User: The target is an HTH crp-type domain-containing protein from Betaproteobacteria, and the binder is an antibody Fv.

Target sequence: MTDKLRTALVAMEEMALLPAPQRVARRLALMAEGYGQWTDAGRSRRVIALSQEELSLMLALSRQTINQILKDLQARGLLQVHRGEIEVCDLPALRAAGG

Starting Fv: VH: QVQLTESGPGLVAPSQSLSITCTVSGFSLTNNQVHWVRQPPGKGLEWLVVIISDGDASYNSALKSRLSISKDNSKSQVFLKMNSLQTDDTAMYYCARFGAKAYWGQGTTLTVSS VL: DIELTQSPATLSVTPGDSVSLSCRASQSIDKFLHWYQQKSHESPRLLIKYASTLESGIPSRFSGSGSGTDFTLSINSVETEDFGMYFCQQMYNSRSTFGGGTKLEIK

Co-folded model of the target and the binder:
Amino acid sequence: MTDKLRTALVAMEEMALLPAPQRVARRLALMAEGYGQWTDAGRSRRVIALSQEELSLMLALSRQTINQILKDLQARGLLQVHRGEIEVCDLPALRAAGG
Amino acid sequence: QVQLTESGPGLVAPSQSLSITCTVSGFSLTNNQVHWVRQPPGKGLEWLVVIISDGDASYNSALKSRLSISKDNSKSQVFLKMNSLQTDDTAMYYCARFGAKAYWGQGTTLTVSS
Amino acid sequence: DIELTQSPATLSVTPGDSVSLSCRASQSIDKFLHWYQQKSHESPRLLIKYASTLESGIPSRFSGSGSGTDFTLSINSVETEDFGMYFCQQMYNSRSTFGGGTKLEIK
């Protein structure tokens, strides 16, 4: 109940109040928090099985808008885009980008 | 261990083109971005360009007409090219990877002089 | 592009003094500001990331504060190895920019 309510409130806030770059970062950060973090030789990886098309549909943003935002986040070192997945490289920074 | 190393021609005549190589180790260019930044003698840092994992790039708008960037993932090399060099392009040229940590190369000096 | 204005351009101090360096952005960059130290003939060294987070291995006499447009790097009790150039960098978007720098020099 509480988790479903929180998810709904986050979705409504994203649609009503936040710029698209923040909406993308916020959604990805929330999804990444649901994944375990593995540390191996001082490295940790968080990978979200998510295509750009799926993200486009989730947030009601065009593929072009999603692509531009993800390219920006990659250039900043916050994430990497792979085929059918997104790797979060700096979760604290990605969380901050989501507001 | 993450390392970036720049190499270039050192001295180039005005109006010619620059080609500088950044060789990286400790990470894959298929999974990371690389930036180029320059610093004229005694002056500040000027960001030039970034190339991301798929090869797409964003350029400093003031220099875009003269810059191009490319990479060879299998050789772990990033290539910066700058056309129509002038004396005010004299600088130390760095490649870097930014993010949760910042990794800089040692830099390579370019002098543009006749 | 986002402009970063650093002040003062030069700061002359005696070892043991405490100092503050300013970086002001032309628009809000939230907390996506980083501080670097650069000594002569060396590559920049990251000191503070995300406005206030001290990088691993950096002495605790360094601290950062601010968000939005106004940012400060503070050095408590300057040591002789601290003299050099200090730059701020924004990573708010892919088109990163740097401030013009502040030179910290011995009085």

Where do they meet?

Model: The site spans a target helix bearing Lys71, Asp72, Gln74, Ala75 and Arg76, a strand with Gln80, a loop with Asp90, and another helix with Ala93, Ala96 and Ala97. Numbering is sequential along each chain, not by an antibody scheme. All structures and effects on binding here are computed predictions, not measurements. Each trial is compared with the template, the best design so far.

User: Heavy-chain Asn31, in CDR-H1, makes a backbone hydrogen bond to target Gln80. What does N31D do?

Model: It brings a predicted gain and enters the template. Asp31 instead hydrogen-bonds to target His82 and rests against it. A carboxylate is a good acceptor for histidine, which may explain the benefit.

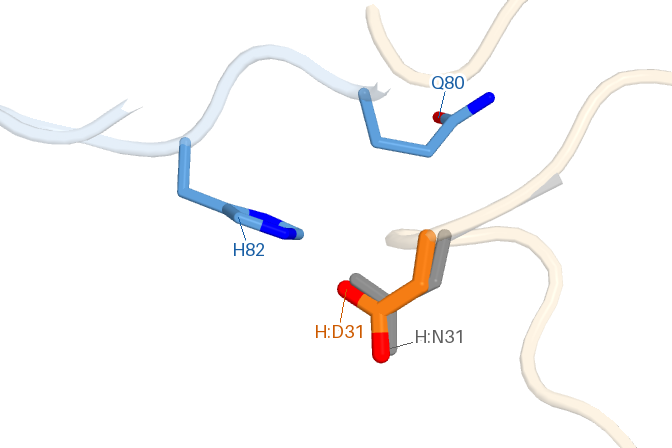
Heavy-chain N31D near target Gln80 and His82, with the old side chain gray, the new one orange and target residues blue. In every panel, a dashed line is a polar contact in that particular model; the description keeps to bonds found in a majority of the models.

User: Next is heavy-chain D56E + A100G with light-chain N93D + S94R. Asp56 forms a salt bridge with target Lys71, and Ala100 touches target Asp90. Asn93 grazes target Asp72 and Arg76, while Ser94 hydrogen-bonds to that aspartate.

Model: The predicted loss is large, and the Fv cannot be placed reliably. Several contacts are disturbed together, so no single substitution takes the blame.

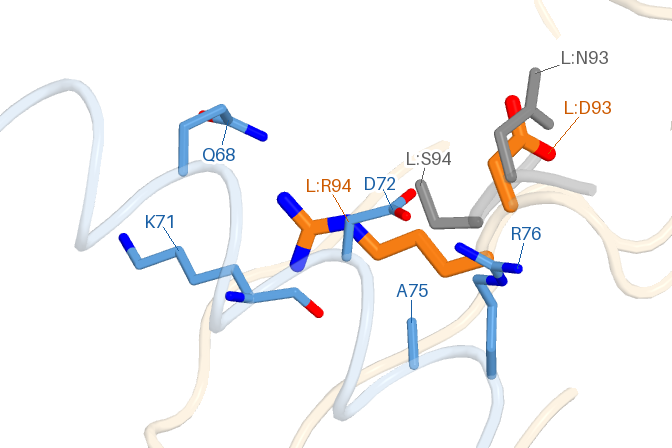
Light-chain S94R + N93D, overlaid on the template's pose near target Asp72 and Arg76.

User: What about heavy-chain H35F + I52E + D56E with light-chain S94D? Besides Asp56 and Ser94, this replaces His35, which hydrogen-bonds to the target's Ala75 backbone, and Ile52, which lies against target Lys71, Gln74 and Ala75.

Model: That gives a large predicted loss, with no dependable pose. Phenylalanine cannot supply histidine's hydrogen bond, and light-chain Asp94 might repel target Asp72, but neither effect is isolated.

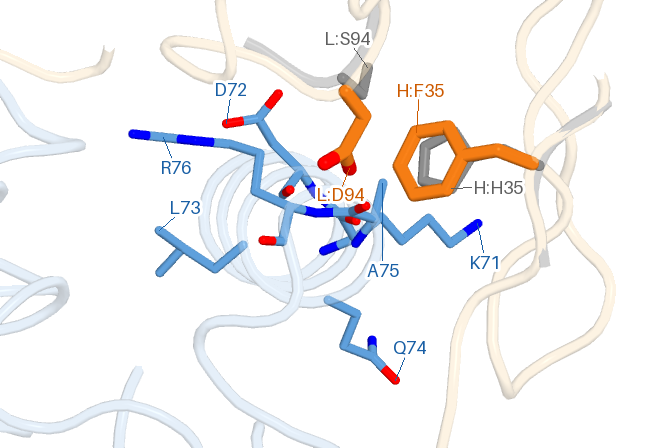
Light-chain S94D and heavy-chain H35F, overlaid on the template's pose near target Asp72 and Ala75.

User: And heavy-chain D56G alone, replacing the CDR-H2 aspartate paired with target Lys71?

Model: This alone causes a large predicted loss and leaves the placement uncertain. Glycine offers the lysine neither charge nor packing and may loosen the loop, so a suitable side chain here seems important.

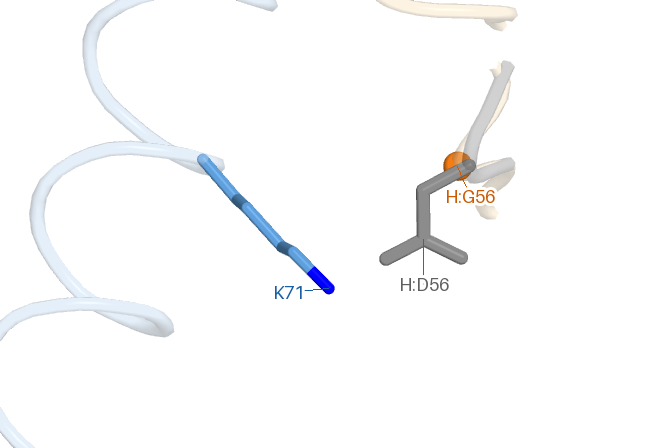
Heavy-chain D56G, overlaid on the template's pose beside target Lys71.

User: How does light-chain N93T fare, where CDR-L3 only brushes target Asp72 and Arg76?

Model: The prediction is essentially unchanged, so the template stays. Threonine touches the same residues just as lightly, suggesting a peripheral position.

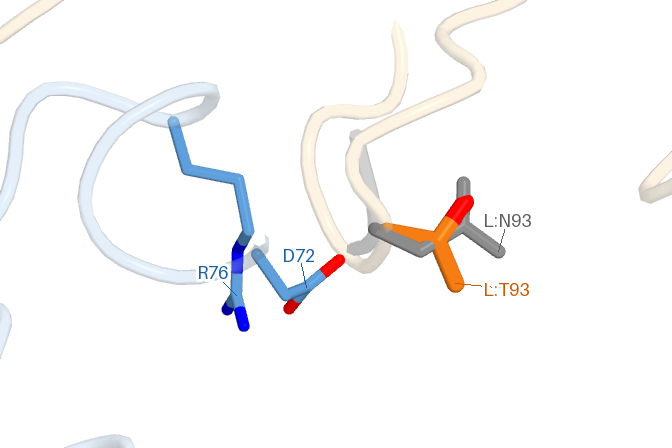
Light-chain N93T near target Asp72 and Arg76.

User: Light-chain Lys49, in the framework, has no consistent target contact. What comes of K49R?

Model: It is neutral in the prediction and is not adopted. Arg49 forms a salt bridge with target Asp90, but the added contact brings no evident benefit.

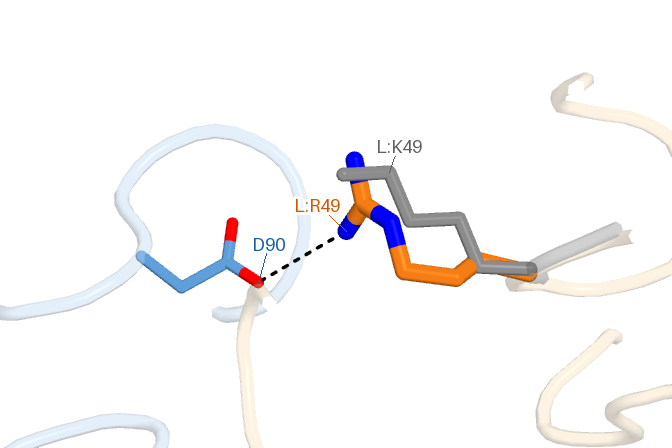
Light-chain K49R beside target Asp90.

User: Consider heavy-chain D56Y with light-chain K49R + Y92G + N93T. Asp56 pairs with target Lys71, Tyr92 makes a backbone hydrogen bond to target Arg76, and Lys49 and Asn93 have little contact.

Model: Together they yield a predicted gain, and all four join the template. Heavy-chain Tyr56 lies against target Lys71 and hydrogen-bonds to target Gln68. Light-chain Arg49 skims target Asp90, while Gly92 and Thr93 touch the target only lightly. Tyrosine's reach and packing may compensate for the lost salt bridge. K49R and N93T are each neutral alone, which points toward D56Y or Y92G, but the credit cannot be assigned.

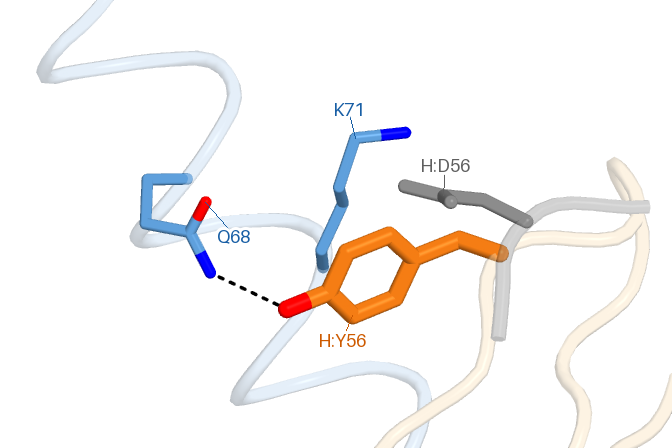
Heavy-chain D56Y near target Gln68 and Lys71.

User: Heavy-chain Gly99, in CDR-H3, just reaches target Arg76, Gly77 and Asp90. What happens with G99I?

Model: A predicted loss follows. Ile99 meets target Cys89, but heavy-chain His35 loses its bond to target Ala75, and heavy-chain Ala100 leaves target Asp90. Heavy-chain Gln33 trades its packing for hydrogen bonds to the target backbone at Gln74 and Ala75. The added bulk probably shifts its neighbours out of place.

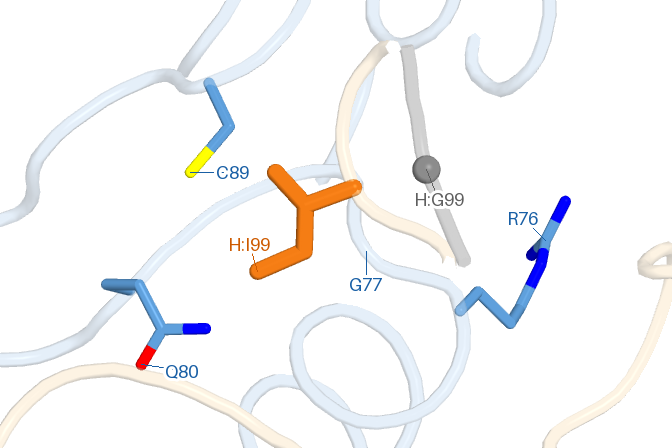
Heavy-chain G99I among target Arg76, Gly77, Gln80 and Cys89.

User: What of heavy-chain Y56R, replacing the tyrosine that contacts target Gln68 and Lys71?

Model: The result is a large predicted loss, without a trustworthy pose. Arginine would put positive charge beside the target's lysine, so repulsion is a plausible cause.

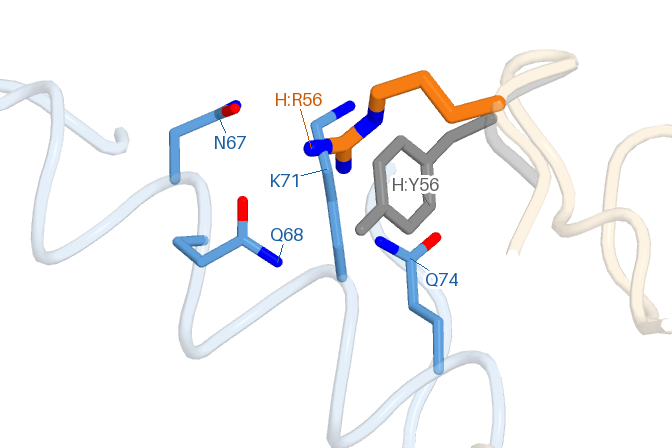
Heavy-chain Y56R, overlaid on the template's pose near target Gln68 and Lys71.

User: Take heavy-chain D31N with light-chain F32A + M91N + G92Y. Asp31 touches target His82, and Phe32 covers target Ala96 and Ala97. Met91 holds target Arg76 through packing and a backbone hydrogen bond, while Gly92 grazes it.

Model: This set suffers a large predicted loss, and its contacts cannot be read reliably. D31N and G92Y restore starting residues, while F32A and M91N remove nonpolar surface. Lost packing may matter, though the effects are not separated.

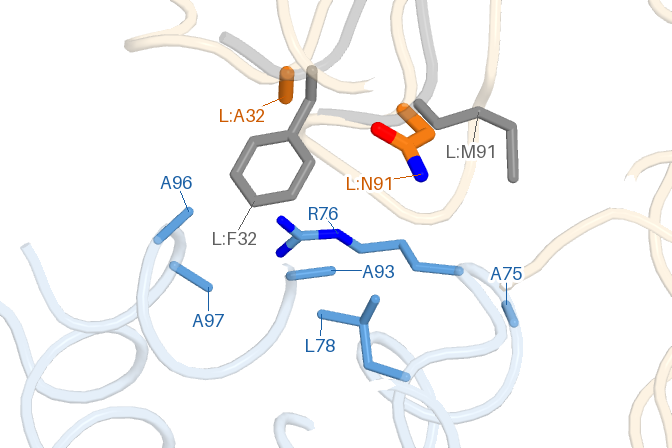
Light-chain F32A + M91N near target Arg76, Ala96 and Ala97.

User: And heavy-chain D54E + Y56Q with light-chain Y50D + M91G? Asp54 forms a salt bridge with target Lys71, which Tyr56 also touches. Tyr50 hydrogen-bonds to target Asp90 and leans on it and target Ala93, and Met91 engages target Arg76.

Model: Again the predicted loss is large, with no settled placement. Light-chain Asp50 could repel target Asp90, and much packing surface disappears, but any of the four may contribute.

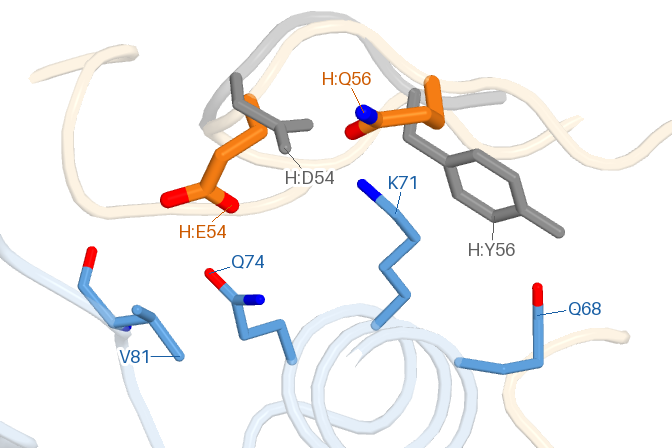
Heavy-chain Y56Q + D54E, overlaid on the template's pose near target Gln68, Lys71 and Gln74.

User: Another trial combines heavy-chain N32V with light-chain Y50I + G92P + S94F. Asn32 brushes target Gln80, Tyr50 contacts target Asp90 and Ala93, Gly92 skims target Arg76, and Ser94 bonds to target Asp72.

Model: It ends in a large predicted loss, and no reliable complex emerges. Proline and a bulky phenylalanine might distort CDR-L3 against the target helix, although the cause remains open.

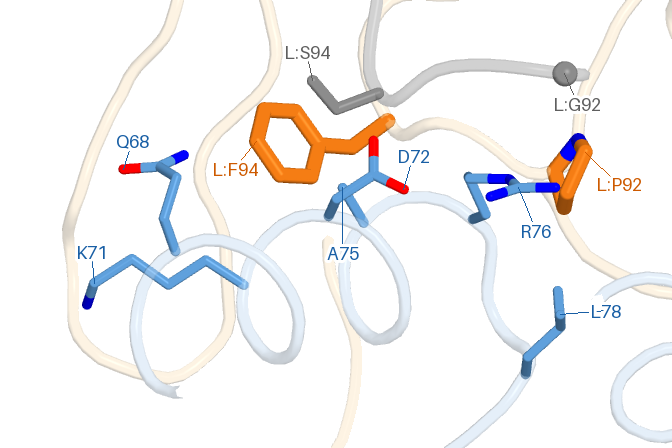
Light-chain S94F + G92P, overlaid on the template's pose near target Asp72 and Arg76.

User: Heavy-chain Gln33, in CDR-H1, rests on target Ala75. How does Q33Y do?

Model: It produces a predicted loss. Tyr33 sits against target Gly77 instead, and heavy-chain Ala100 loses contact with target Asp90. The ring may be too large for the original fit.

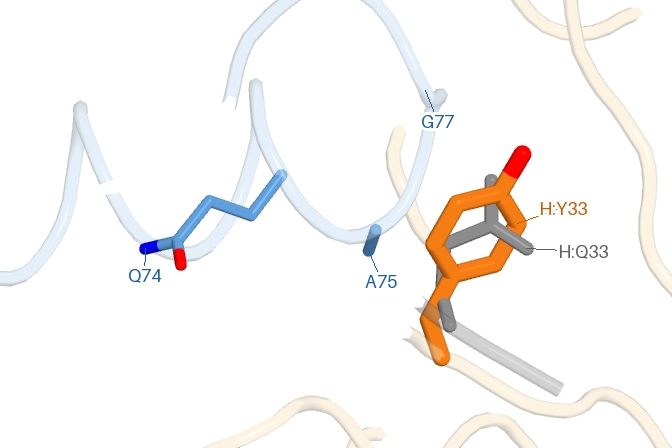
Heavy-chain Q33Y near target Gln74, Ala75 and Gly77.

User: What about light-chain F32Y, where the CDR-L1 ring covers target Ala96 and Ala97?

Model: That is a predicted loss. Tyr32 keeps the packing and adds hydrogen bonds to the target backbone at Ala93 and Ala97, so the contacts do not explain it. One possibility is that stripping water from the hydroxyl costs more than those bonds return.

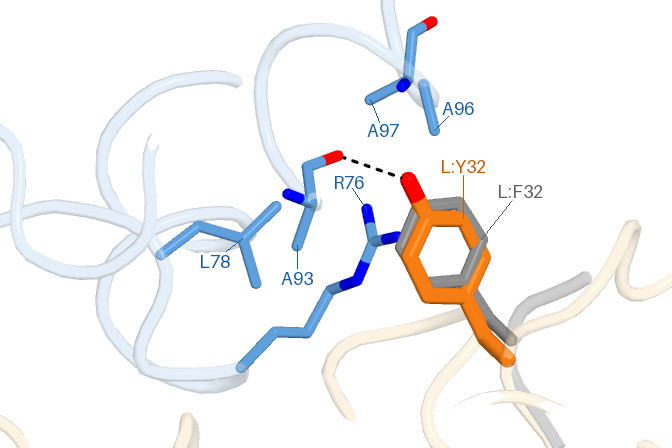
Light-chain F32Y near target Ala93, Ala96 and Ala97.

User: Light-chain Thr93 lightly touches target Asp72 and Arg76. What does T93H do?

Model: The prediction stays about level, and the template keeps threonine. Histidine makes the same faint contacts, again suggesting this side chain matters little.

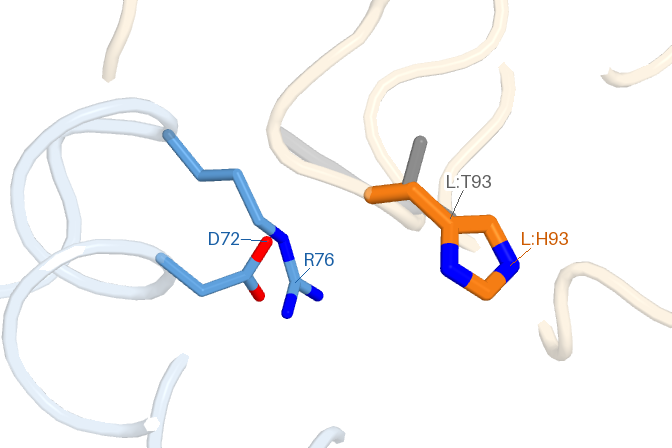
Light-chain T93H near target Asp72 and Arg76.

User: And light-chain S94T? The serine sits against target Asp72 and makes a backbone hydrogen bond to it.

Model: No appreciable change is predicted, so serine stays. Thr94 also hydrogen-bonds to target Asp72, and either small hydroxyl residue appears to serve.

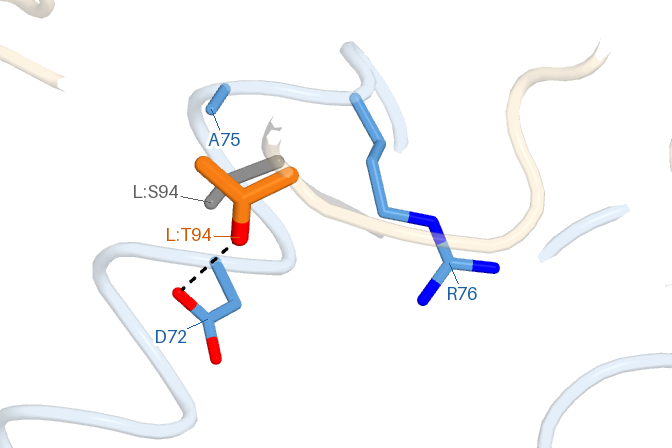
Light-chain S94T near target Asp72, Ala75 and Arg76.

User: Light-chain Tyr50, in CDR-L2, hydrogen-bonds to target Asp90 and lies against it and target Ala93. What comes of Y50L?

Model: A predicted gain carries it into the template. Leu50 gives up the hydrogen bond and nestles against target Pro92 and Ala93. This nonpolar patch probably suits a compact aliphatic side chain.

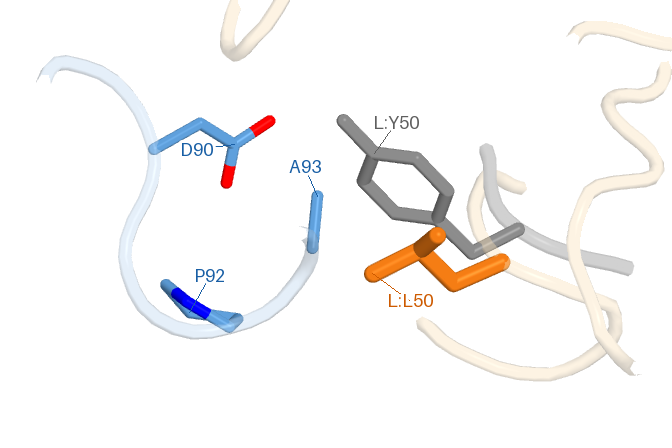
Light-chain Y50L near target Asp90, Pro92 and Ala93.

User: How does heavy-chain I52F fare, where CDR-H2 meets target Lys71, Gln74 and Ala75?

Model: It shows a large predicted loss, with the pose undetermined. Both residues are hydrophobic, so shape is the likelier problem: the ring may not fit against the helix.

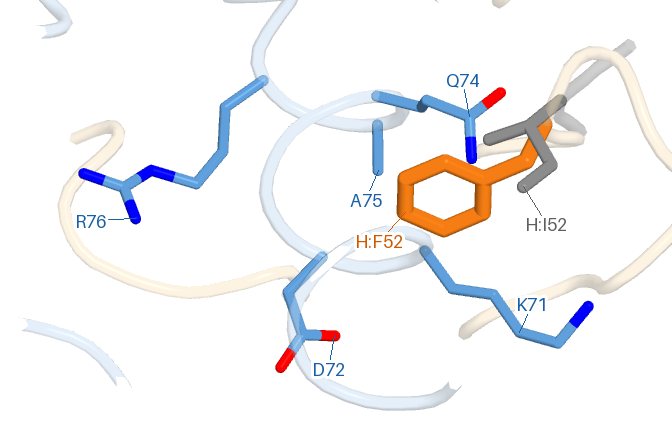
Heavy-chain I52F, overlaid on the template's pose near target Lys71, Gln74 and Ala75.

User: Which design comes out best overall?

Model: The one with heavy-chain N31D + D56Y and light-chain K49R + Y50L + Y92G + N93T. It shows a large predicted gain over the start and a confidently modelled interface, in which light-chain Arg49 forms a salt bridge with target Asp90.

Final Fv: VH: QVQLTESGPGLVAPSQSLSITCTVSGFSLTDNQVHWVRQPPGKGLEWLVVIISDGYASYNSALKSRLSISKDNSKSQVFLKMNSLQTDDTAMYYCARFGAKAYWGQGTTLTVSS VL: DIELTQSPATLSVTPGDSVSLSCRASQSIDKFLHWYQQKSHESPRLLIRLASTLESGIPSRFSGSGSGTDFTLSINSVETEDFGMYFCQQMGTSRSTFGGGTKLEIK

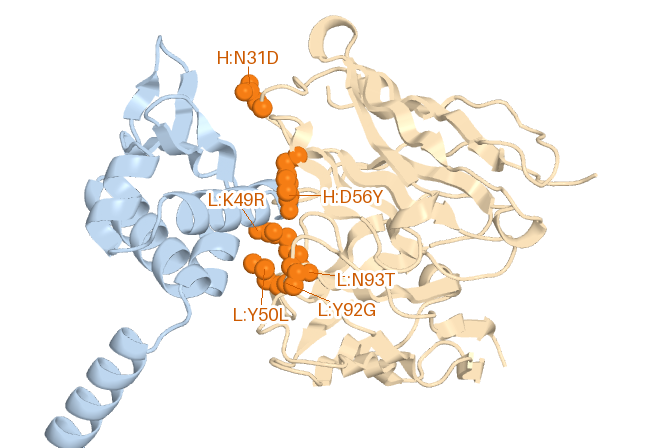
The whole final complex, with the target pale blue, the binder pale orange and side chains that differ from the start as orange spheres.

User: What does this target want from a binder?

Model: The predictions favor a close fit around target Ala75, supplied by heavy-chain Gln33, His35, Val50 and Ile52, with heavy-chain Ser53 hydrogen-bonding to target Gln74 and Gln80. Target Lys71 is served by an acid at heavy-chain 54 and tyrosine packing at 56, and aspartate is preferred to asparagine at heavy-chain 31.

On the light chain, they favor nonpolar Phe32 and Leu50 against the target's alanine-rich helix, Met91 against target Arg76, and serine or threonine at 94 for target Asp72. Light-chain Arg49 and heavy-chain Ala100 meet target Asp90, while light-chain 93 tolerates several polar residues.

They disfavor extra bulk at heavy-chain 33, 52 and 99, glycine or arginine at heavy-chain 56, and a hydroxyl on light-chain Phe32. An added hydrogen bond or salt bridge does not by itself ensure a predicted gain at this site.